# Shaping an antibody against a Rhodobacterales monooxygenase

The target was a monooxygenase from Rhodobacterales, or possibly one domain of it. The binding site lay mostly on helices and mixed aromatic side chains with charged ones.

Target sequence: MILALVQIPLSGPKRDHDAVAAQSLVSARFFRAVPGLRRKYYLNSEQGGGGVYEFATREDALAWFDGGWADWMQGRFGARPVLTLFDVPVVLDNVAAEVRVDGATVTPDWPEPPDEALARARPGWPLPTADQ

Starting antibody Fv: VH: QVQLQQSDAELVKPGASVKISCKASGYYFKYQDIHWVKQKPEQGLEWIGYILVFFGIIKYNEKFKGKATLTADKSSSTAYMQLNSLTSEDSAVYFCKMELDFYWGQGTTLTVSS VL: DIVMTQSQKFMSTSLGNRVSVTCKASQNVLKTIAWFQQKPGQSPKTLIYSASVRASGVPDRFTGSGSGTDFTLTINNVQSEDLAEYFCQQYLSDSLTFGGGTKLEIK

Predicted structure:
Amino acid sequence: MILALVQIPLSGPKRDHDAVAAQSLVSARFFRAVPGLRRKYYLNSEQGGGGVYEFATREDALAWFDGGWADWMQGRFGARPVLTLFDVPVVLDNVAAEVRVDGATVTPDWPEPPDEALARARPGWPLPTADQ
Amino acid sequence: QVQLQQSDAELVKPGASVKISCKASGYYFKYQDIHWVKQKPEQGLEWIGYILVFFGIIKYNEKFKGKATLTADKSSSTAYMQLNSLTSEDSAVYFCKMELDFYWGQGTTLTVSS
Amino acid sequence: DIVMTQSQKFMSTSLGNRVSVTCKASQNVLKTIAWFQQKPGQSPKTLIYSASVRASGVPDRFTGSGSGTDFTLTINNVQSEDLAEYFCQQYLSDSLTFGGGTKLEIK
Repeated sequence: MILALVQIPLSGPKRDHDAVAAQSLVSARFFRAVPGLRRKYYLNSEQGGGGVYEFATREDALAWFDGGWADWMQGRFGARPVLTLFDVPVVLDNVAAEVRVDGATVTPDWPEPPDEALARARPGWPLPTADQ
Repeated sequence: QVQLQQSDAELVKPGASVKISCKASGYYFKYQDIHWVKQKPEQGLEWIGYILVFFGIIKYNEKFKGKATLTADKSSSTAYMQLNSLTSEDSAVYFCKMELDFYWGQGTTLTVSS
Repeated sequence: DIVMTQSQKFMSTSLGNRVSVTCKASQNVLKTIAWFQQKPGQSPKTLIYSASVRASGVPDRFTGSGSGTDFTLTINNVQSEDLAEYFCQQYLSDSLTFGGGTKLEIK
């Protein structure tokens, strides 16, 4: 799995939350069709914008982040994006109640977390029955 | 600056086919969803369909399935719409547009006349 | 399909006045609304996207507002070049739908 971090340093006031959300929905429609893209977070901050992309493979990420991508983004936002690709050897997913090592779910013998932690991470998650 | 240049007006006979082009200037073509829109005189705008250029994925308004065929050529930065089995109801101005960046082509007038 | 309704087909006003063009969606579209200006014999030009964000080069007398189902394009200090038809569009769905248009006439 590859995590791509895109940062777009923008000067000026933080972009309006609702405007970013509405524009991001146009982009999200497009990104539903991107091969190997598992998840994308659309980002807004005081220092600019960006995205976090979860790709299945490095090849999938590089097919999207090709030689023209940075120029395209600079034309749209008025600032050049900074792209960093990360290998992701481990994912802790408390929503799915999973730990994945190199993409494979593992079941380590760990103590159960407190019920309060589970309830806060997983809205509507049934609380574990108290141990016997 | 992104511009969408459409092909010239067409005068055609009923039953013919026509292929309207939409050429994008600039680097952005392959990242675009190119939509096509019909406007009859003194009427509203009607969505025909789109092509996601990067993937070649196409969606049609059900009303235009069999009437319209959408294609794109990445190397020339040009999208195409072919209209088949033309009737007088197909006489309209046809626009291409980029939805991601909200740019419109200048329009192509199609007149279907005997 | 998401039906976009512009209840006013025609509006008439005088230079310098304020006018409001309304648009109603048949279901919640959040802020995924664009407004277009189409002058006679021309292609549409984008004025507003994301319900309230002006496109580049659009004068600040054009403002957009609304969320959910009810949206308004407001033109302050109407100028002679504002003689046009105005359309709303939703883009929450990839099957785009447009309002029927509102023609602004200037007395």

Antibody residues are marked HC (heavy chain) or LC (light chain) and numbered sequentially along each chain; unmarked residues are the target's. All structures and binding effects were model predictions, and experiments might disagree. Each round modified the parent, the best design up to that point.

## 1. HC Y28->R, HC L52->V, HC F102->V

HC Y28 rested against W72, HC L52 grazed F30 and A33, and HC F102 brushed Q23. The variant was predicted to bind worse and was dropped. With no reliable pose, the loss could not be traced to particular contacts.

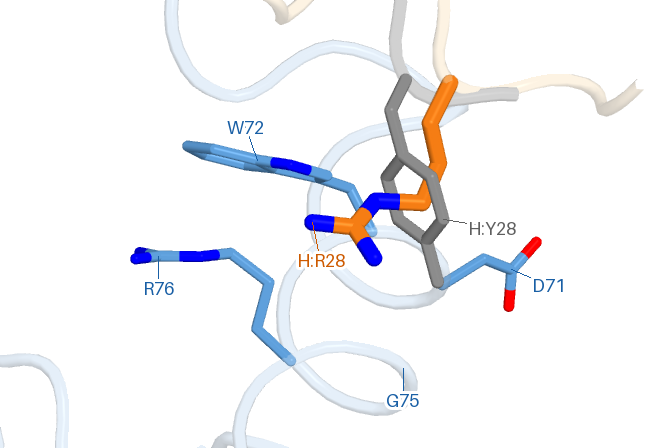
HC Y28->R, overlaid on the parent's pose near W72 and R76, with the old side chain gray, the new one orange and target residues blue. Dashes in these pictures mark polar contacts in a single prediction; the text counts only contacts that most of the models share.

## 2. HC Y27->L, HC Y28->I, LC K31->P

The two CDR-H1 tyrosines lay against G68 and W72, respectively, while LC K31 formed a salt bridge with D18. Predicted binding was weaker, so the parent stayed. Two rings and a charge had gone at once, but the pose was too uncertain to show which mattered.

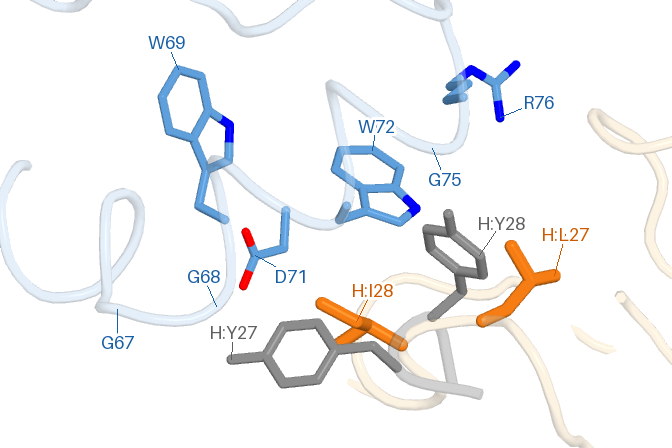
HC Y27->L and HC Y28->I near G68, W69 and W72.

## 3. HC Y27->H, HC D101->N, LC L96->M

HC Y27 touched G68, HC D101 paired with R76, and LC L96 had no consistent target contact. These substitutions were expected to hurt and were discarded. Asparagine lacks the charge for a salt bridge, though no dependable pose emerged to support that explanation.

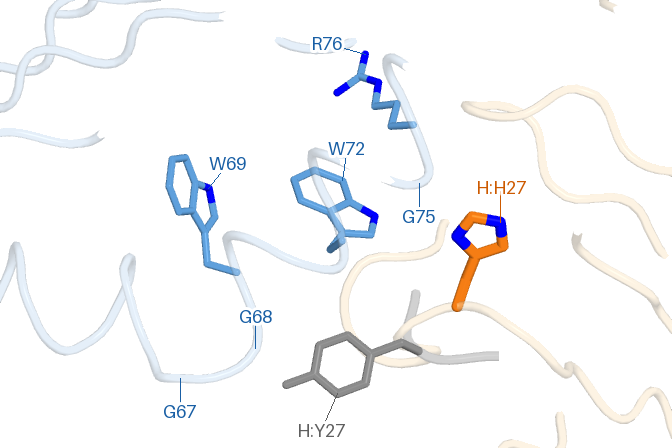
HC Y27->H near G68 and W72.

## 4. HC Y31->F

HC Y31, in CDR-H1, packed against W64 and W72 and hydrogen-bonded to D66. Removing its hydroxyl made predicted binding far stronger, and this variant became the parent.

The phenylalanine kept both tryptophan contacts and also reached the target's F30 and F31. Nearby, HC Y28 gained W69, HC D33 gained F30 and HC F55 gained W64. Burying a hydroxyl without a partner is costly, so a plain ring probably settled more easily into this aromatic cluster.

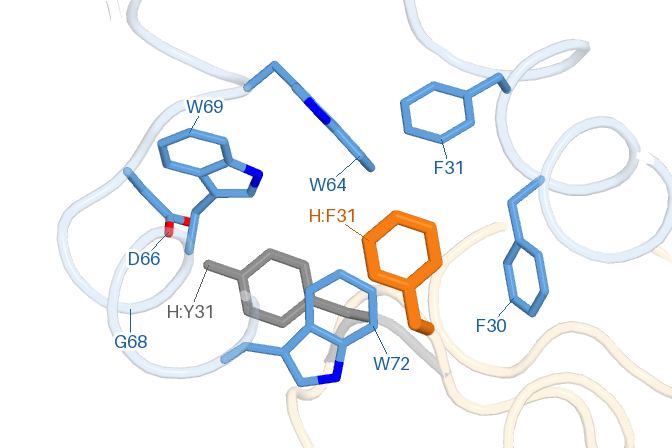
HC Y31->F among the target's F30, F31, W64, D66 and W72.

## 5. HC D33->Y

HC D33 sat against F30. With tyrosine there, the antibody was predicted to bind much worse, and the parent was retained.

The ring still touched F30, and HC E99 gained a salt bridge with R29. However, HC L100 lost F30 and W72, and HC F55 lost W64. The bulkier side chain probably crowded its neighbors out of their packing.

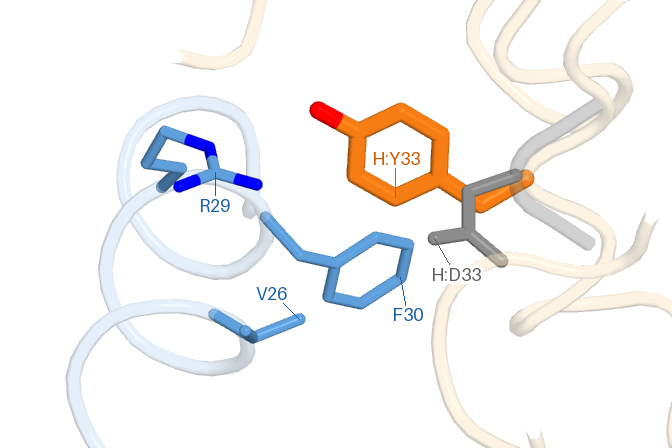
HC D33->Y beside V26, R29 and F30.

## 6. HC F55->Q

From CDR-H2, HC F55 covered F30, A33, V34 and W64. The substitution was expected to hurt and was not kept.

Glutamine held the first three contacts and hydrogen-bonded to the F30 backbone, but missed W64. HC Y28 also lost D66, G68 and W69. A new hydrogen bond apparently could not replace a broad hydrophobic ring.

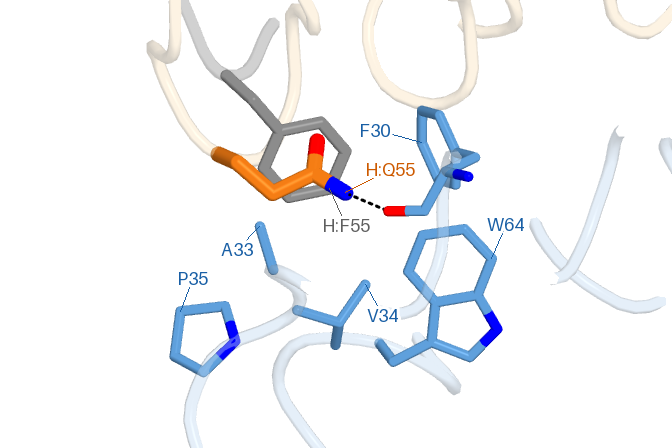
HC F55->Q against F30, A33, V34 and W64.

## 7. HC Y28->F, HC L52->N, LC K31->S

In the parent, HC Y28 hydrogen-bonded to D66 and lay along G68, W69 and W72. HC L52 packed against F30, and LC K31 touched D18 and formed a salt bridge with D16. Predicted binding was far weaker, and the set was rejected.

HC F28 held no consistent contact, HC N52 only grazed F30, and LC S31 only brushed A22. The tyrosine hydroxyl may have anchored its ring, although no single substitution could be blamed.

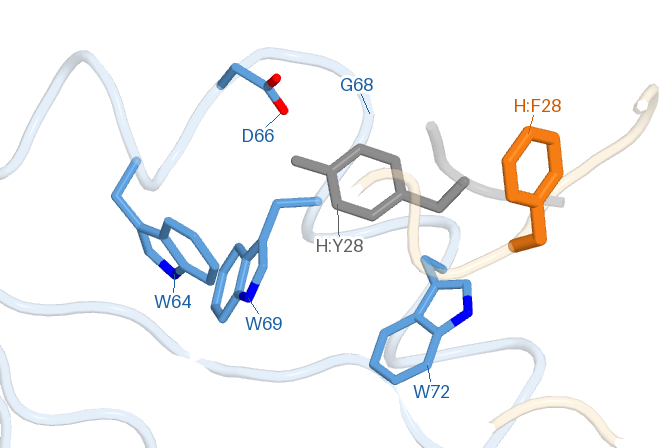
HC Y28->F near D66, G68, W69 and W72.

## 8. LC K31->S, LC T32->V, LC S50->G

LC K31 contacted D16 and D18, and LC T32 touched A22. LC S50, in CDR-L2, hydrogen-bonded to Q23 and the A19 backbone. This combination was predicted to bind better and became the new parent.

LC S31 hydrogen-bonded to D18, LC V32 kept A22, and LC G50 only skimmed the surface. LC Y49 gained A19, and LC V53 gained D16 and A19. Smaller side chains may have let the light chain nestle against this alanine-rich helix, but the credit belonged to all three substitutions together.

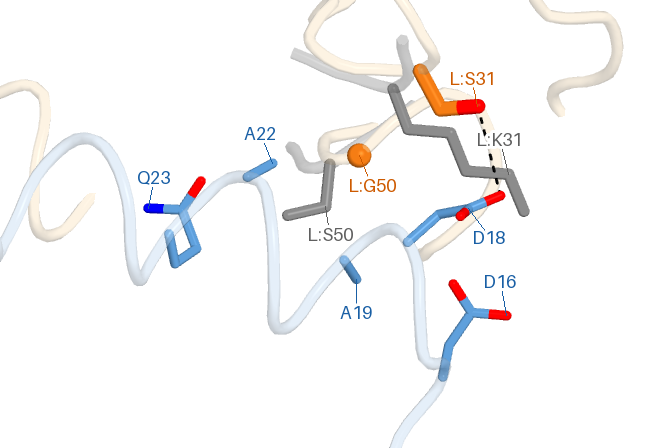
LC K31->S and LC S50->G along D16, D18, A19, A22 and Q23.

## 9. HC Y27->L, HC D101->Y, LC L92->V

HC Y27 now rested on W72, HC D101 formed its salt bridge with R76, and the LC L92 backbone hydrogen-bonded to R29. The trio was expected to hurt, leaving the parent unchanged.

LC V92 preserved the backbone bond. HC Y101 traded R76 for packing and a hydrogen bond with W72, while HC L27 barely reached W72 and HC L100 lost it. The missing charge pair plausibly contributed.

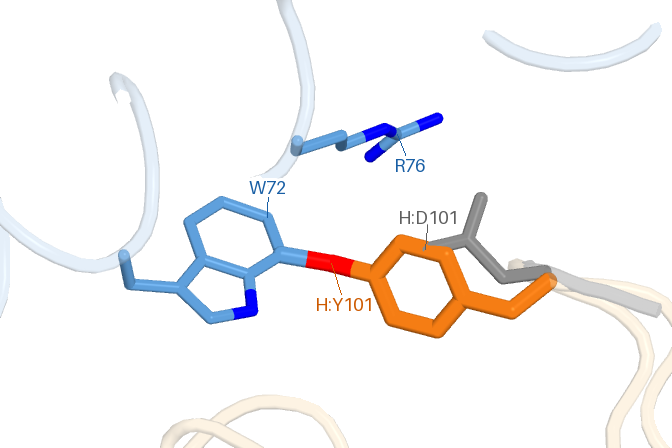
HC D101->Y beside W72 and R76.

## 10. HC L52->Y, HC L100->M, HC D101->W

HC L52 touched F30, and HC D101 paired with R76. HC L100, in CDR-H3, packed against V26, S27, F30, W72 and R76, with a backbone hydrogen bond to Q23. The variant was predicted to bind far worse and was set aside.

HC Y52 kept F30, but HC M100 held only V26, S27 and F30. HC W101 lay against W72 and R76 without a salt bridge. The larger rings may have disrupted a close fit.

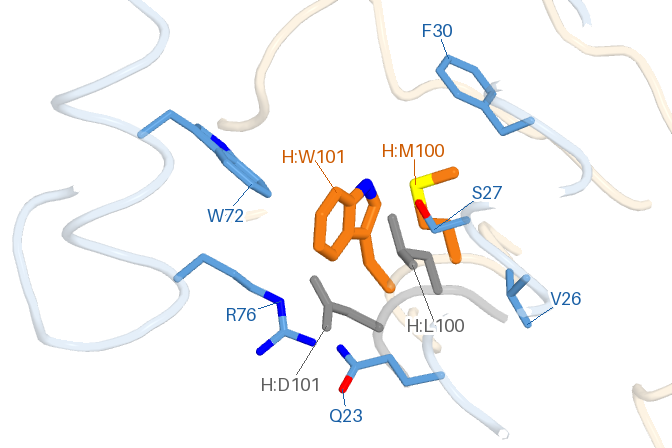
HC L100->M and HC D101->W near Q23, V26, F30, W72 and R76.

## 11. LC Y49->Q

The framework residue LC Y49 lay across A19 and Q23. Glutamine gave weaker predicted binding and was not carried forward.

It made no lasting target contact. In addition, HC F102 lost Q23, LC V53 lost D16, and LC Y91 lost its hydrogen bond to Q23. The ring seemed to support its neighbors as well as touch the helix.

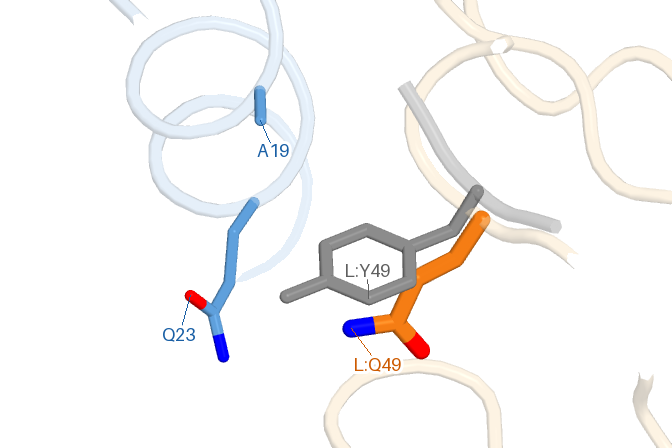
LC Y49->Q near A19 and Q23.

## 12. HC F102->W, LC S31->T, LC Y91->F

HC F102 touched Q23, and LC S31 hydrogen-bonded to D18. LC Y91, in CDR-L3, packed against A22, Q23 and V26, hydrogen-bonding to Q23 and, through its backbone, to R29. Predicted binding was weaker, so the parent stood.

HC W102 kept Q23, but LC T31 touched D18 without a hydrogen bond, and LC F91 lost Q23 altogether. Either missing bond could have mattered.

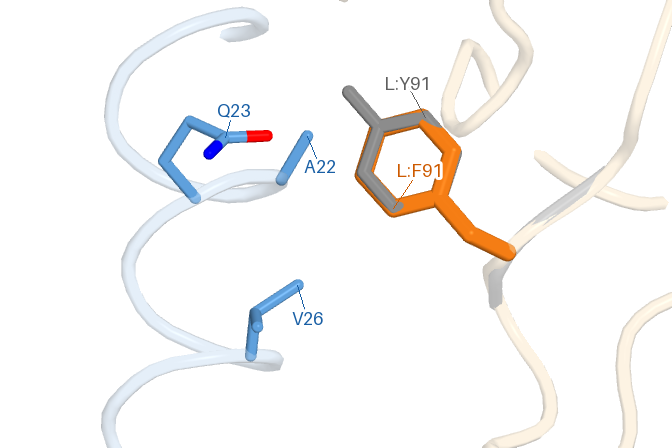
LC Y91->F beside A22, Q23 and V26.

## 13. HC D33->S, HC L52->F, LC Y91->F

HC D33 and HC L52 both touched F30, while LC Y91 engaged A22, Q23, V26 and R29. These substitutions were expected to hurt greatly and were discarded.

The pose shifted. HC F52 kept F30, HC S33 only grazed it, and LC F91 retained just V26 and R29. HC L100 lost its bond to Q23 and HC F102 its packing there, suggesting a loosened grip on that helix.

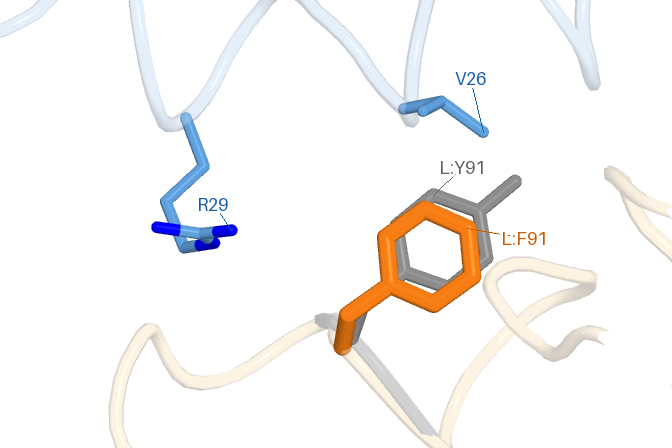
LC Y91->F near V26 and R29, with the parent overlaid on the new pose.

## 14. HC D33->G, HC L52->S, HC F55->T

All three original residues packed against F30, and HC F55 also reached A33, V34 and W64. The variant was predicted to bind worse and was dropped.

HC G33 and HC S52 hardly touched F30, and HC T55 missed W64. As in round 6, HC Y28 lost D66, G68 and W69. The smaller residues probably left this hydrophobic patch underfilled.

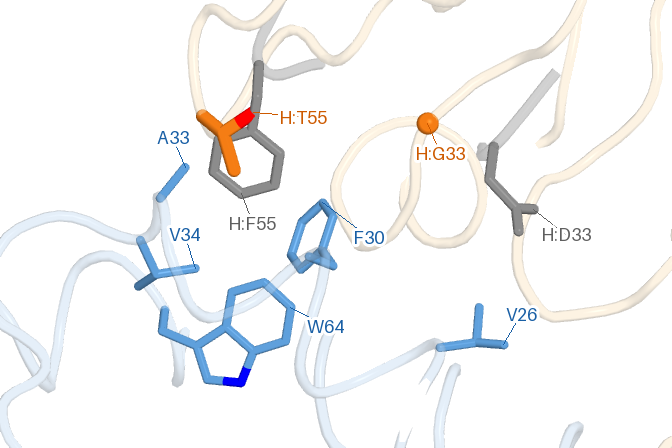
HC D33->G and HC F55->T around F30, A33, V34 and W64.

## 15. HC F31->Y

HC F31 sat among the target's F30, F31, W64 and W72. Restoring tyrosine made predicted binding far weaker, so phenylalanine stayed.

The tyrosine hydrogen-bonded to D66 and the W69 backbone but left both target phenylalanines, while HC Y28 lost D66, G68 and W69. Mirroring round 4, this suggested that the hydroxyl drew the ring out of the cluster and displaced its neighbor.

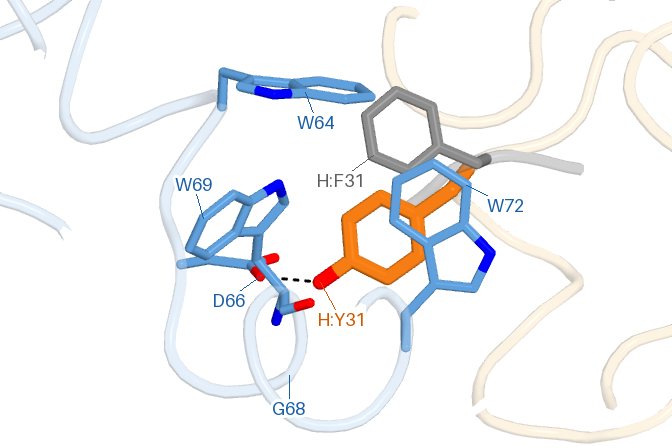
HC F31->Y near W64, D66, W69 and W72, with the parent overlaid on the new pose.

## The final design

The best design came from round 8 and carried HC Y31->F, LC K31->S, LC T32->V and LC S50->G. It was predicted to bind far better than the starting antibody, with a confidently modelled interface.

Final sequence: VH: QVQLQQSDAELVKPGASVKISCKASGYYFKFQDIHWVKQKPEQGLEWIGYILVFFGIIKYNEKFKGKATLTADKSSSTAYMQLNSLTSEDSAVYFCKMELDFYWGQGTTLTVSS VL: DIVMTQSQKFMSTSLGNRVSVTCKASQNVLSVIAWFQQKPGQSPKTLIYGASVRASGVPDRFTGSGSGTDFTLTINNVQSEDLAEYFCQQYLSDSLTFGGGTKLEIK

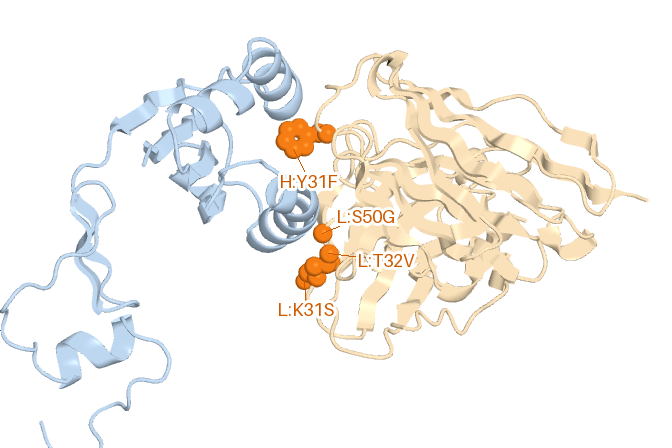
The final complex, with the target pale blue, the antibody pale orange and side chains that differ from the start as orange spheres.

## What the predictions favored

Above all, the predictions favored hydrophobic packing around the target's F30, F31, W64 and W72. Phenylalanine at HC 31 was the clearest preference, followed by phenylalanine at HC 55. Leucines at HC 52 and HC 100 completed the patch, though neither was tested alone.

Along the helix bearing A19, A22 and Q23, the predictions favored the LC Y49 ring and the combination of LC S31, LC V32 and LC G50. The best design also kept polar partners for the target's polar residues: HC Y28 and HC K30 for D66, HC D101 for R76, and LC Y91 for Q23. Support for these was less direct, since none was changed alone and HC K30 was never varied.

The changes to avoid were a hydroxyl on the HC 31 ring, a bulky tyrosine at HC 33, and glutamine in place of the rings at HC 55 or LC 49. New hydrogen bonds and salt bridges did not improve predicted binding when they cost packing in the aromatic cluster.